Researcher: The target is a DUF3203 family protein from Pseudomonas: MITLTDINRRQHFLAPNAIARVQEAGTSSQWHGVCAIVHTFDGQMLEVRERAADIARQVGMHREE

The starting antibody Fv, numbered sequentially along each chain, is: VH: EVQLLESGGGLVQPGGSLRLSCAASGITFDDDDWLYWVRQAPGKGLEWIGSIEDEDGDKTYYADSAKGRFTISRDNSKNTLYLQMNSLRAEDTAVYYCARLTIRGGEPDNLWGQGTLVTVSS VL: DIQMTQSPSSLSASVGDRVTITCQASESINSDNLAWYQQKPGKAPKLLIYRADTLQSGVPSRFSGSGSGTDFTLTISSLQPEDFATYYCQQSTTRGNPRYTFGGGTKVEIK

Folding the sequences together gives this model.
Amino acid sequence: MITLTDINRRQHFLAPNAIARVQEAGTSSQWHGVCAIVHTFDGQMLEVRERAADIARQVGMHREE
Amino acid sequence: EVQLLESGGGLVQPGGSLRLSCAASGITFDDDDWLYWVRQAPGKGLEWIGSIEDEDGDKTYYADSAKGRFTISRDNSKNTLYLQMNSLRAEDTAVYYCARLTIRGGEPDNLWGQGTLVTVSS
Amino acid sequence: DIQMTQSPSSLSASVGDRVTITCQASESINSDNLAWYQQKPGKAPKLLIYRADTLQSGVPSRFSGSGSGTDFTLTISSLQPEDFATYYCQQSTTRGNPRYTFGGGTKVEIK
């Protein structure tokens, strides 16, 4: 499970294989605490405080198993 | 070298108008650059004036002290940020700084100009 | 508007001293929206800390930030000669009409 924190500081626990795309947020969003946008295969979009590169690394580690 | 340079400051009478420019060199402004103006009256602290957070100006915001009198715009093709100041008052006398913020991979790159003095006096 | 009250407005300290500067918001703010700036006379401000506690690249580790809600603190653990400057906090709340406000500043002088 990958733990992500939304803008309200609530935690979400996602299976790595549920994540379709990890997008780096724009500058204004990152300044205000949203660093990435996570898109799931079921069409949900989650704005999170974790950096996009860190999320992508975690997803990559699980897929190479 | 990468820098921002303000110009257009000077002496103006109350009720007058002035346009400040902020030209970038060594970098090119793009849609993700967060551009803003901050002023500092002589002997006083910093005051945010407003920001333009997109190329089209749809995300342009102003402090109450500037609303209705000042207009922020940008022209990425000229690599320049503008501040149009109308209906100037004595309390608008300040050094005006332009600034750019860019965040890549969570790392801020915050660049400021050296400021231009605006004096509003009869 | 959210008012940011800094204290003290000025202080005198010796090289090597621990210096603490506080900033109080008129209402609770997200700590992600709090930054600290350093300004030397005749120069533009320089970003020191963002998201209340994260050091900007190139800022010495003697600087630290903390706080949440309404109360925020900038600490210099061992004051150096180059640290004599004016320090400003800033909040950057985006809810509704964005209103970015600076504190009144804290001037740090050599004793």
């Amino acid at each position: 499970m990958i733990t992500l924190t939304d803008i309200n500081r609530r935690q979400h626990f996602l299976a790595p294989n549920a994540i379709a795309r990890v997008q780096e947020a724009g500058t204004s969003s990152q300044w205000h605490g949203v660093c990435a946008i996570v898109h799931t295969f079921d069409g949900q979009m989650l704005e999170v405080r974790e950096r996009a590169a860190d999320i992508a690394r975690q997803v990559g580690m699980h897929r190479e198993e | 070298e990468v820098q921002l340079l303000e110009s257009g400051g000077g002496l103006v009478q109350p009720g007058g108008s002035l346009r400040l420019s902020c030209a970038a060199s060594g970098i090119t402004f793009d849609d993700d650059d967060w551009l803003y103006w901050v002023r500092q009256a002589p002997g006083k602290g910093l005051e945010w004036i407003g920001s333009i957070e997109d190329e089209d100006g749809d995300k342009t915001y102003y402090a109450d002290s500037a609303k209705g009198r000042f207009t922020i715009s940008r022209d990425n093709s000229k690599n320049t940020l503008y501040l149009q100041m109308n209906s100037l008052r004595a309390e608008d006398t300040a050094v005006y700084y332009c600034a750019r913020l860019t965040i890549r991979g969570g790392e801020p790159d915050n660049l400021w100009g050296q400021g231009t003095l605006v004096t509003v006096s009869s | 508007d959210i008012q940011m009250t800094q204290s003290p407005s000025s202080l005198s300290a010796s090289v090597g001293d621990r210096v603490t500067i506080t900033c109080q918001a008129s209402e609770s703010i997200n700590s992600d929206n709090l930054a600290w700036y350093q300004q030397k006379p005749g120069k533009a401000p320089k970003l020191l800390i963002y998201r209340a506690d994260t050091l900007q690249s190139g800022v010495p580790s003697r600087f630290s930030g903390s706080g949440s809600g309404t109360d925020f603190t900038l600490t210099i653990s061992s004051l150096q000669p180059e640290d004599f400057a004016t320090y400003y906090c800033q909040q950057s709340t985006t809810r509704g009409n964005p209103r970015y406000t600076f504190g009144g500043g804290t001037k740090v002088e050599i004793k």

All structures and binding effects here are computed predictions, not measurements.

What does the swap H:G105Q do?

Modeller: Predicted binding is stronger. Glycine at this CDR-H3 position offers only a backbone hydrogen bond to the target's Glu24 (residues without H: or L: are the target's). Glutamine keeps it, adds a backbone bond to Arg51, and extends its side chain to hydrogen-bond with Glu24 and the backbone of Ala52 and Ala53. That polar reach probably explains the gain. This mutant becomes the template.

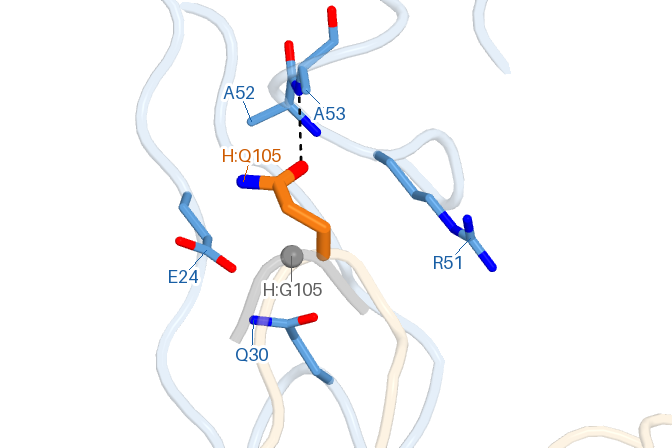
H:G105Q near Glu24, Arg51, Ala52 and Ala53, with the old side chain gray, the new one orange and target residues blue. Throughout, dashed lines are the polar contacts of just the one model drawn; the text goes by what most predictions agree on, which may be fewer bonds.

Researcher: And H:I103L + L:Y100N?

Modeller: Predicted affinity decreases sharply, and no reliable bound structure emerges. In the template, H:Ile103 in CDR-H3 nestles against Thr27, Gln30 and Trp31, while L:Tyr100 in CDR-L3 lies against His32 and hydrogen-bonds to it. Either swap could be responsible.

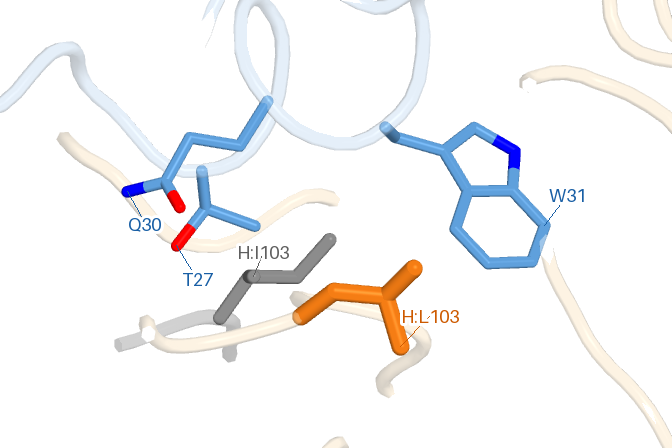
H:I103L overlaid on the template's pose, beside Thr27, Gln30 and Trp31.

Researcher: What about H:T102H + L:R51Q?

Modeller: Predicted binding is essentially unchanged. Threonine and histidine alike only graze Thr27. The CDR-L2 swap removes a positive charge near Arg49 and leaves glutamine brushing Gln30. Easing that repulsion might seem useful, but the pair brings no net benefit, so the template stays.

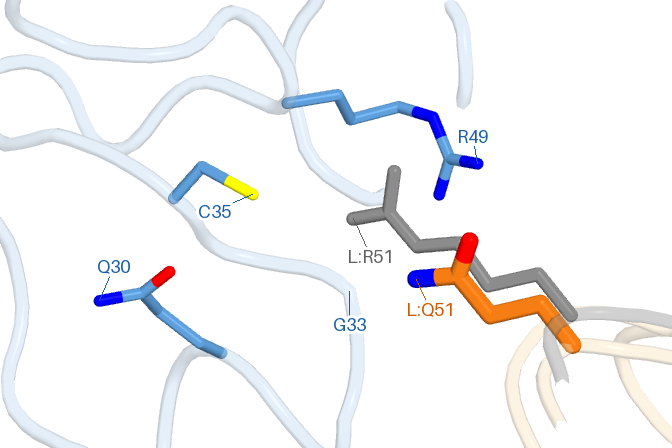
L:R51Q with Gln30, Gly33 and Arg49.

Researcher: How does L:T94S fare?

Modeller: Predicted affinity holds about level. Dropping threonine's methyl group loosens this CDR-L3 contact with His32, and L:Ser92 loses its backbone hydrogen bond to that residue, apparently at little cost. The swap is not kept.

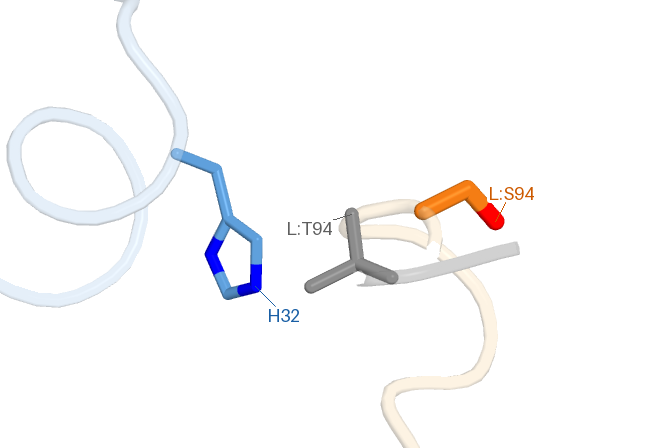
L:T94S beside His32.

Researcher: Take H:I103L alone.

Modeller: It is expected to be a far weaker binder, with no dependable pose, so this swap suffices to explain the earlier pair's result. Isoleucine packs against the target helix while its backbone hydrogen-bonds to Thr27 and Gln30. Leucine is equally greasy but branches farther from the backbone, which suggests that shape matters here.

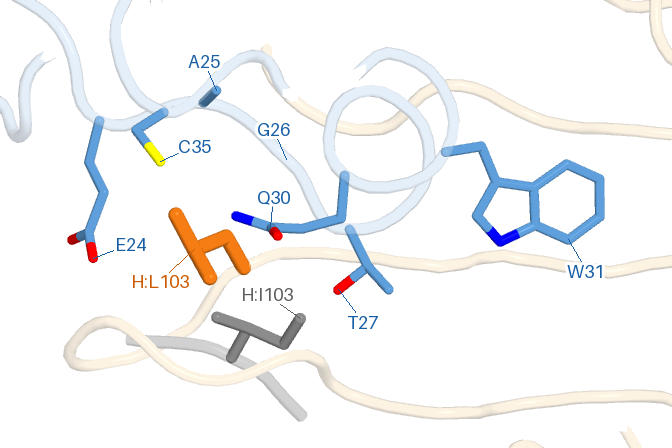
H:I103L among Thr27, Gln30 and Trp31.

Researcher: What happens with L:N30V?

Modeller: Predicted affinity increases. In CDR-L1, asparagine's hydrogen bond to Arg9 gives way to a glancing valine contact. Elsewhere, H:Trp34 gains packing on Thr27, L:Ser92 trades its backbone bond to His32 for a side-chain one, and H:Glu53 loses packing on Ser28. The local contact doesn't explain the gain, which may come from the interface resettling. This is the new template.

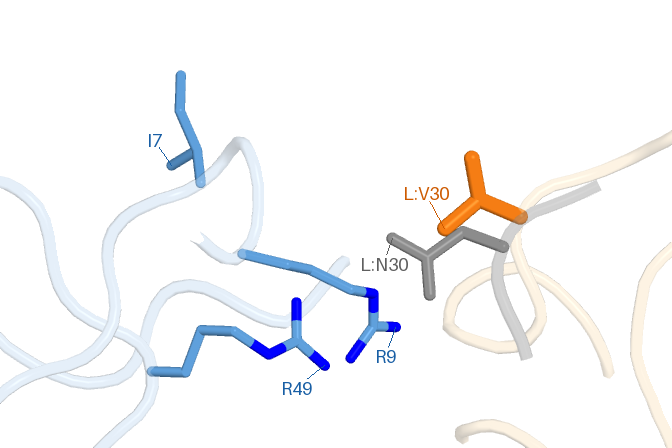
L:N30V near Ile7, Arg9 and Arg49.

Researcher: And H:I103R?

Modeller: Predicted binding is much weaker, and the model cannot place the antibody with confidence. A long, charged side chain probably fits poorly where isoleucine meets Thr27, Gln30 and Trp31. Together with leucine, it points to a closely fitted site.

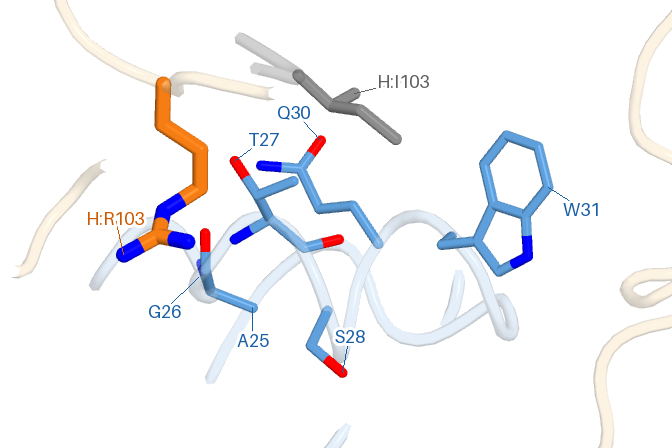
H:I103R superimposed on the template's pose, near Thr27, Gln30 and Trp31.

Researcher: What does L:V30E give?

Modeller: This swap is predicted to weaken binding greatly, leaving no trustworthy pose. Valine only skims Arg9, and glutamate might have been expected to form a salt bridge there. The contacts don't explain the loss, but a nearby opposite charge is no guarantee of a gain.

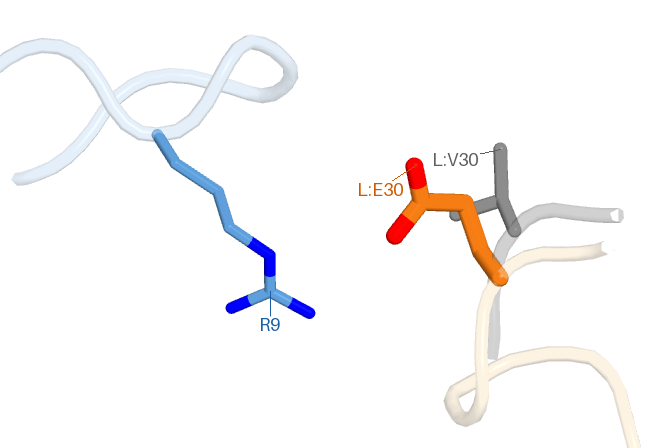
L:V30E beside Arg9.

Researcher: How about H:R104Y?

Modeller: Predicted affinity falls steeply, and the binding arrangement becomes uncertain. H:Arg104 makes only slight contact with Glu24 and Gln30. Its charge may complement Glu24, or tyrosine may disturb the loop between H:Ile103 and H:Gln105, but both are inferences.

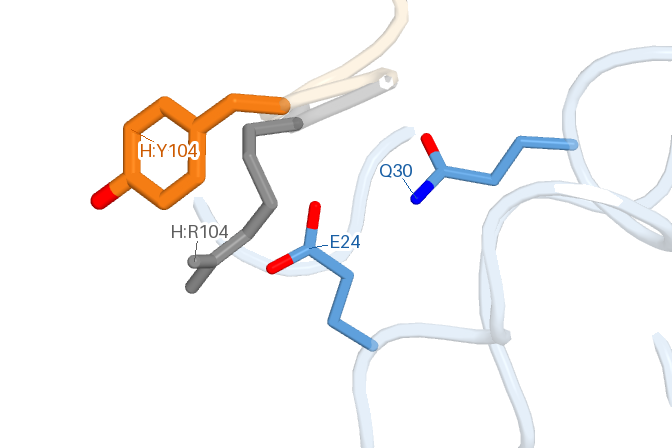
H:R104Y near Glu24 and Gln30.

Researcher: Next is H:E55G + L:G96D.

Modeller: The mutant is expected to be a stronger binder. Neither position, in CDR-H2 and CDR-L3 respectively, touches the target steadily before or after, so contacts offer no explanation. Loop flexibility or charge placement could matter, and neither swap can be credited alone. Both enter the template.

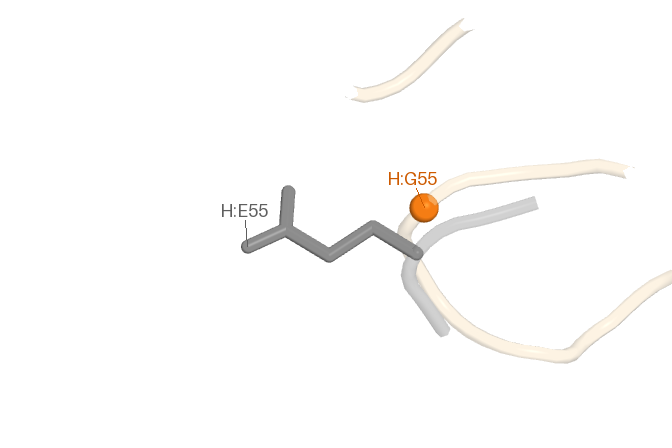
H:E55G, with no target residue close enough to draw.

Researcher: What if H:Q105G restores the glycine?

Modeller: Predicted binding is far weaker. The backbone hydrogen bond to Glu24 survives, but the side-chain bond to it goes, along with the links to Arg51, Ala52 and Ala53. L:Asn33 also loses its packing on His32. This supports glutamine as an anchor.

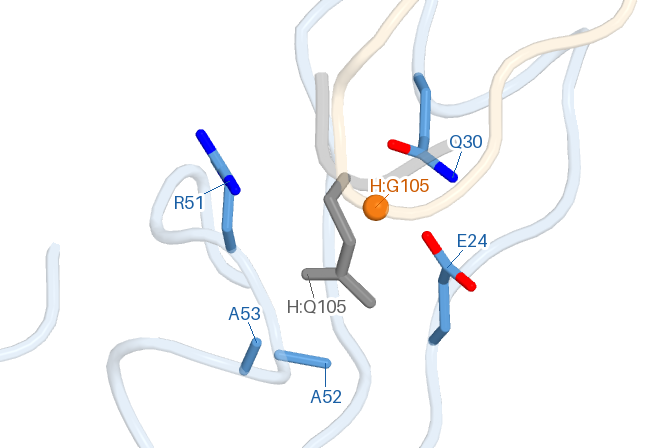
H:Q105G with Glu24, Arg51, Ala52 and Ala53.

Researcher: And H:Q105V?

Modeller: It too is predicted to weaken binding greatly, this time without a credible pose. Valine, like glycine, lacks an amide to bond with Glu24 and the backbone of Ala52 and Ala53. Its branching may also crowd the loop.

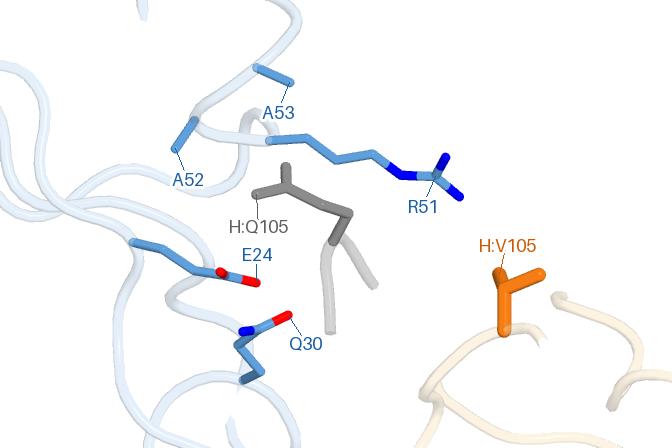
H:Q105V laid onto the template's pose, near Glu24, Ala52 and Ala53.

Researcher: Consider H:G106H + L:R51E + L:S92W + L:R95T.

Modeller: Predicted affinity decreases drastically, and no pose is reliable. In the template, H:Gly106 bonds through its backbone to Gln30, L:Arg51 rests on Gly33, and L:Ser92 hydrogen-bonds to His32. L:Arg95 forms a salt bridge with Glu47 and contacts Ser29 and His32. Bulky rings replacing small residues could clash, and threonine cannot keep the salt bridge, but the effects can't be separated.

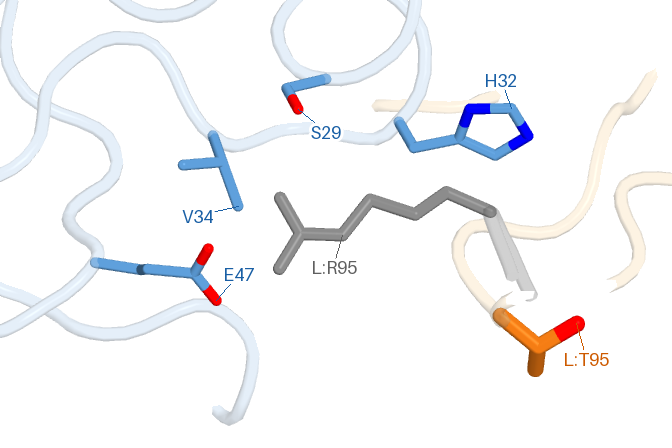
L:R95T overlaid on the template's pose, with Ser29, His32 and Glu47.

Researcher: Does L:T94S behave differently on the current template?

Modeller: Again, predicted binding hardly moves. Both threonine and serine now only brush His32, so the methyl group seems dispensable. The template keeps threonine.

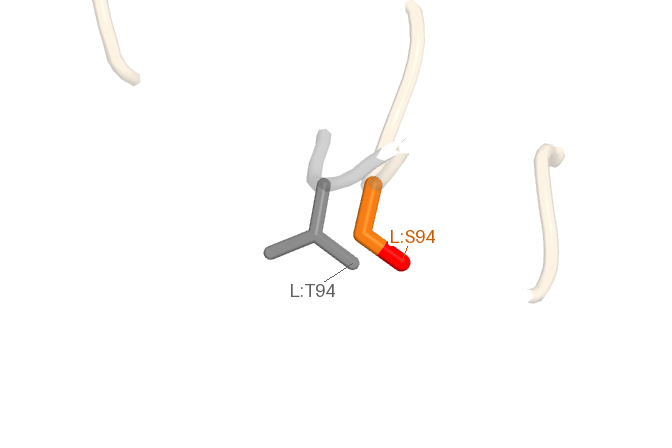
L:T94S, with no target residue near enough to show.

Researcher: What about H:L101F + L:S92N?

Modeller: That is expected to be a much weaker binder, with no convincing placement. H:Leu101 in CDR-H3 sits against Thr27 and Trp31, and L:Ser92 hydrogen-bonds to His32. Both replacements are larger and may overfill this region, though either could be the cause.

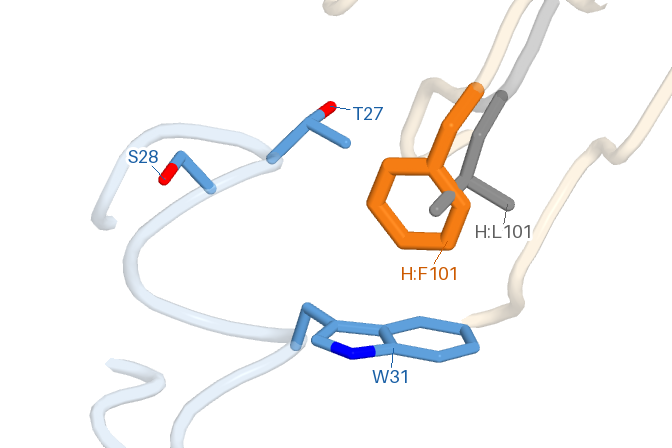
H:L101F set onto the template's pose, beside Thr27, Ser28 and Trp31.

Researcher: And H:E53D + H:I103N + H:Q105M + L:P98Y?

Modeller: Predicted binding is far weaker, and the pose is unresolved. Aspartate shortens the side chain that hydrogen-bonds to Ser28, asparagine makes the isoleucine site polar, and methionine removes glutamine's amide. L:Pro98 only grazes His32. Earlier single swaps make H:103 and H:105 likely suspects, without proving it here.

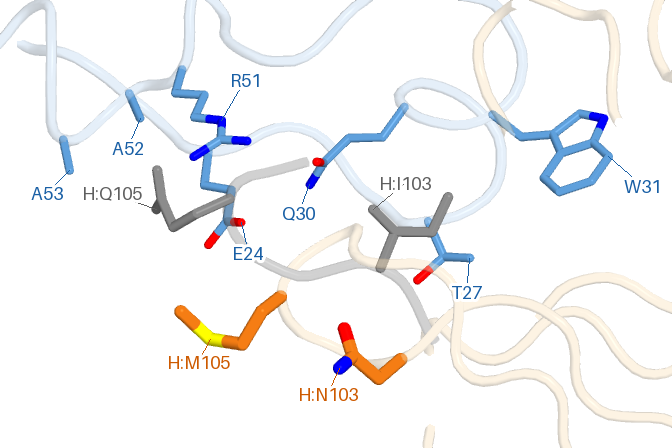
H:Q105M and H:I103N overlaid on the template's pose, near Glu24, Thr27, Gln30, Trp31 and Ala53.

Researcher: What comes of H:W34F + L:T93H + L:T94S + L:R99S?

Modeller: Together they are predicted to strengthen binding. The smaller ring of H:Phe34 in CDR-H1 keeps tryptophan's packing on Thr27 and Trp31 and adds Ser28. L:His93 gives up a backbone bond to His32, L:Ser94 still skims that residue, and L:99 has no steady contact either way.

Elsewhere, L:Val30 and L:Ser31 now pack on Ile7, with a backbone-to-backbone hydrogen bond from L:Ser31, while L:Leu47 loses its packing on Trp31 and L:Arg95 its packing on Ser29. The new CDR-L1 grip may help, but no single swap earns the credit. All are kept.

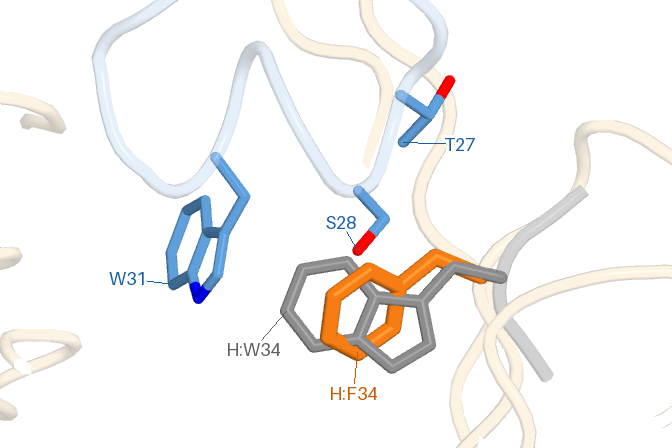
H:W34F against Thr27, Ser28 and Trp31.

Researcher: Which design is best overall?

Modeller: That last mutant, whose predicted binding is far stronger than the starting design's, with a confidently modelled interface. It carries H:W34F + H:E55G + H:G105Q + L:N30V + L:T93H + L:T94S + L:G96D + L:R99S.

Its sequence is: VH: EVQLLESGGGLVQPGGSLRLSCAASGITFDDDDFLYWVRQAPGKGLEWIGSIEDGDGDKTYYADSAKGRFTISRDNSKNTLYLQMNSLRAEDTAVYYCARLTIRQGEPDNLWGQGTLVTVSS VL: DIQMTQSPSSLSASVGDRVTITCQASESIVSDNLAWYQQKPGKAPKLLIYRADTLQSGVPSRFSGSGSGTDFTLTISSLQPEDFATYYCQQSHSRDNPSYTFGGGTKVEIK

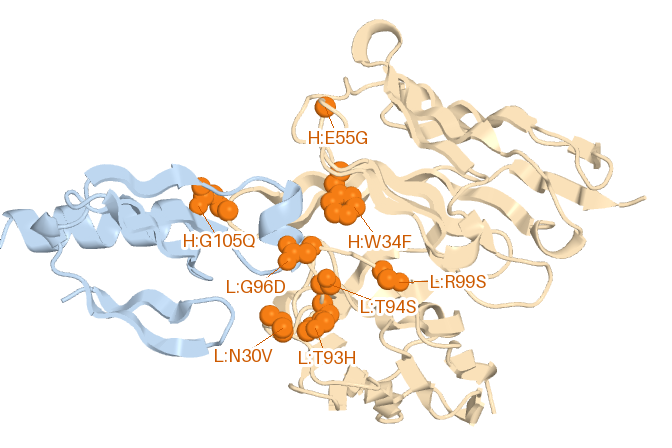
The final complex, with the target pale blue, the binder pale orange and side chains that differ from the start as orange spheres.

Researcher: So what does this target want from a binder?

Modeller: The predictions favor a close fit around the helix from Thr27 to His32. Nonpolar H:Phe34, H:Leu101 and H:Ile103 pack on Thr27 and Trp31, while L:Tyr50 and L:Tyr100 add aromatic packing on Trp31. Isoleucine is preferred at H:103 over both leucine and arginine.

Around that core, they favor well-placed polar groups, above all glutamine at H:105 reaching Glu24 and the backbone of Ala52 and Ala53. H:Asp32 and H:Glu53 hydrogen-bond to Thr27 and Ser28, and salt bridges join L:Asp32 to Arg9, L:Arg95 to Glu47 and H:Glu107 to Arg51. Valine suits L:30, beside Ile7, and L:94 accepts serine or threonine.

The predictions argue against glutamate at L:30, tyrosine in place of H:Arg104, and glycine or valine at H:105. Enlarging H:Leu101, H:Gly106 or L:Ser92 also looks risky, though that evidence comes only from combined swaps.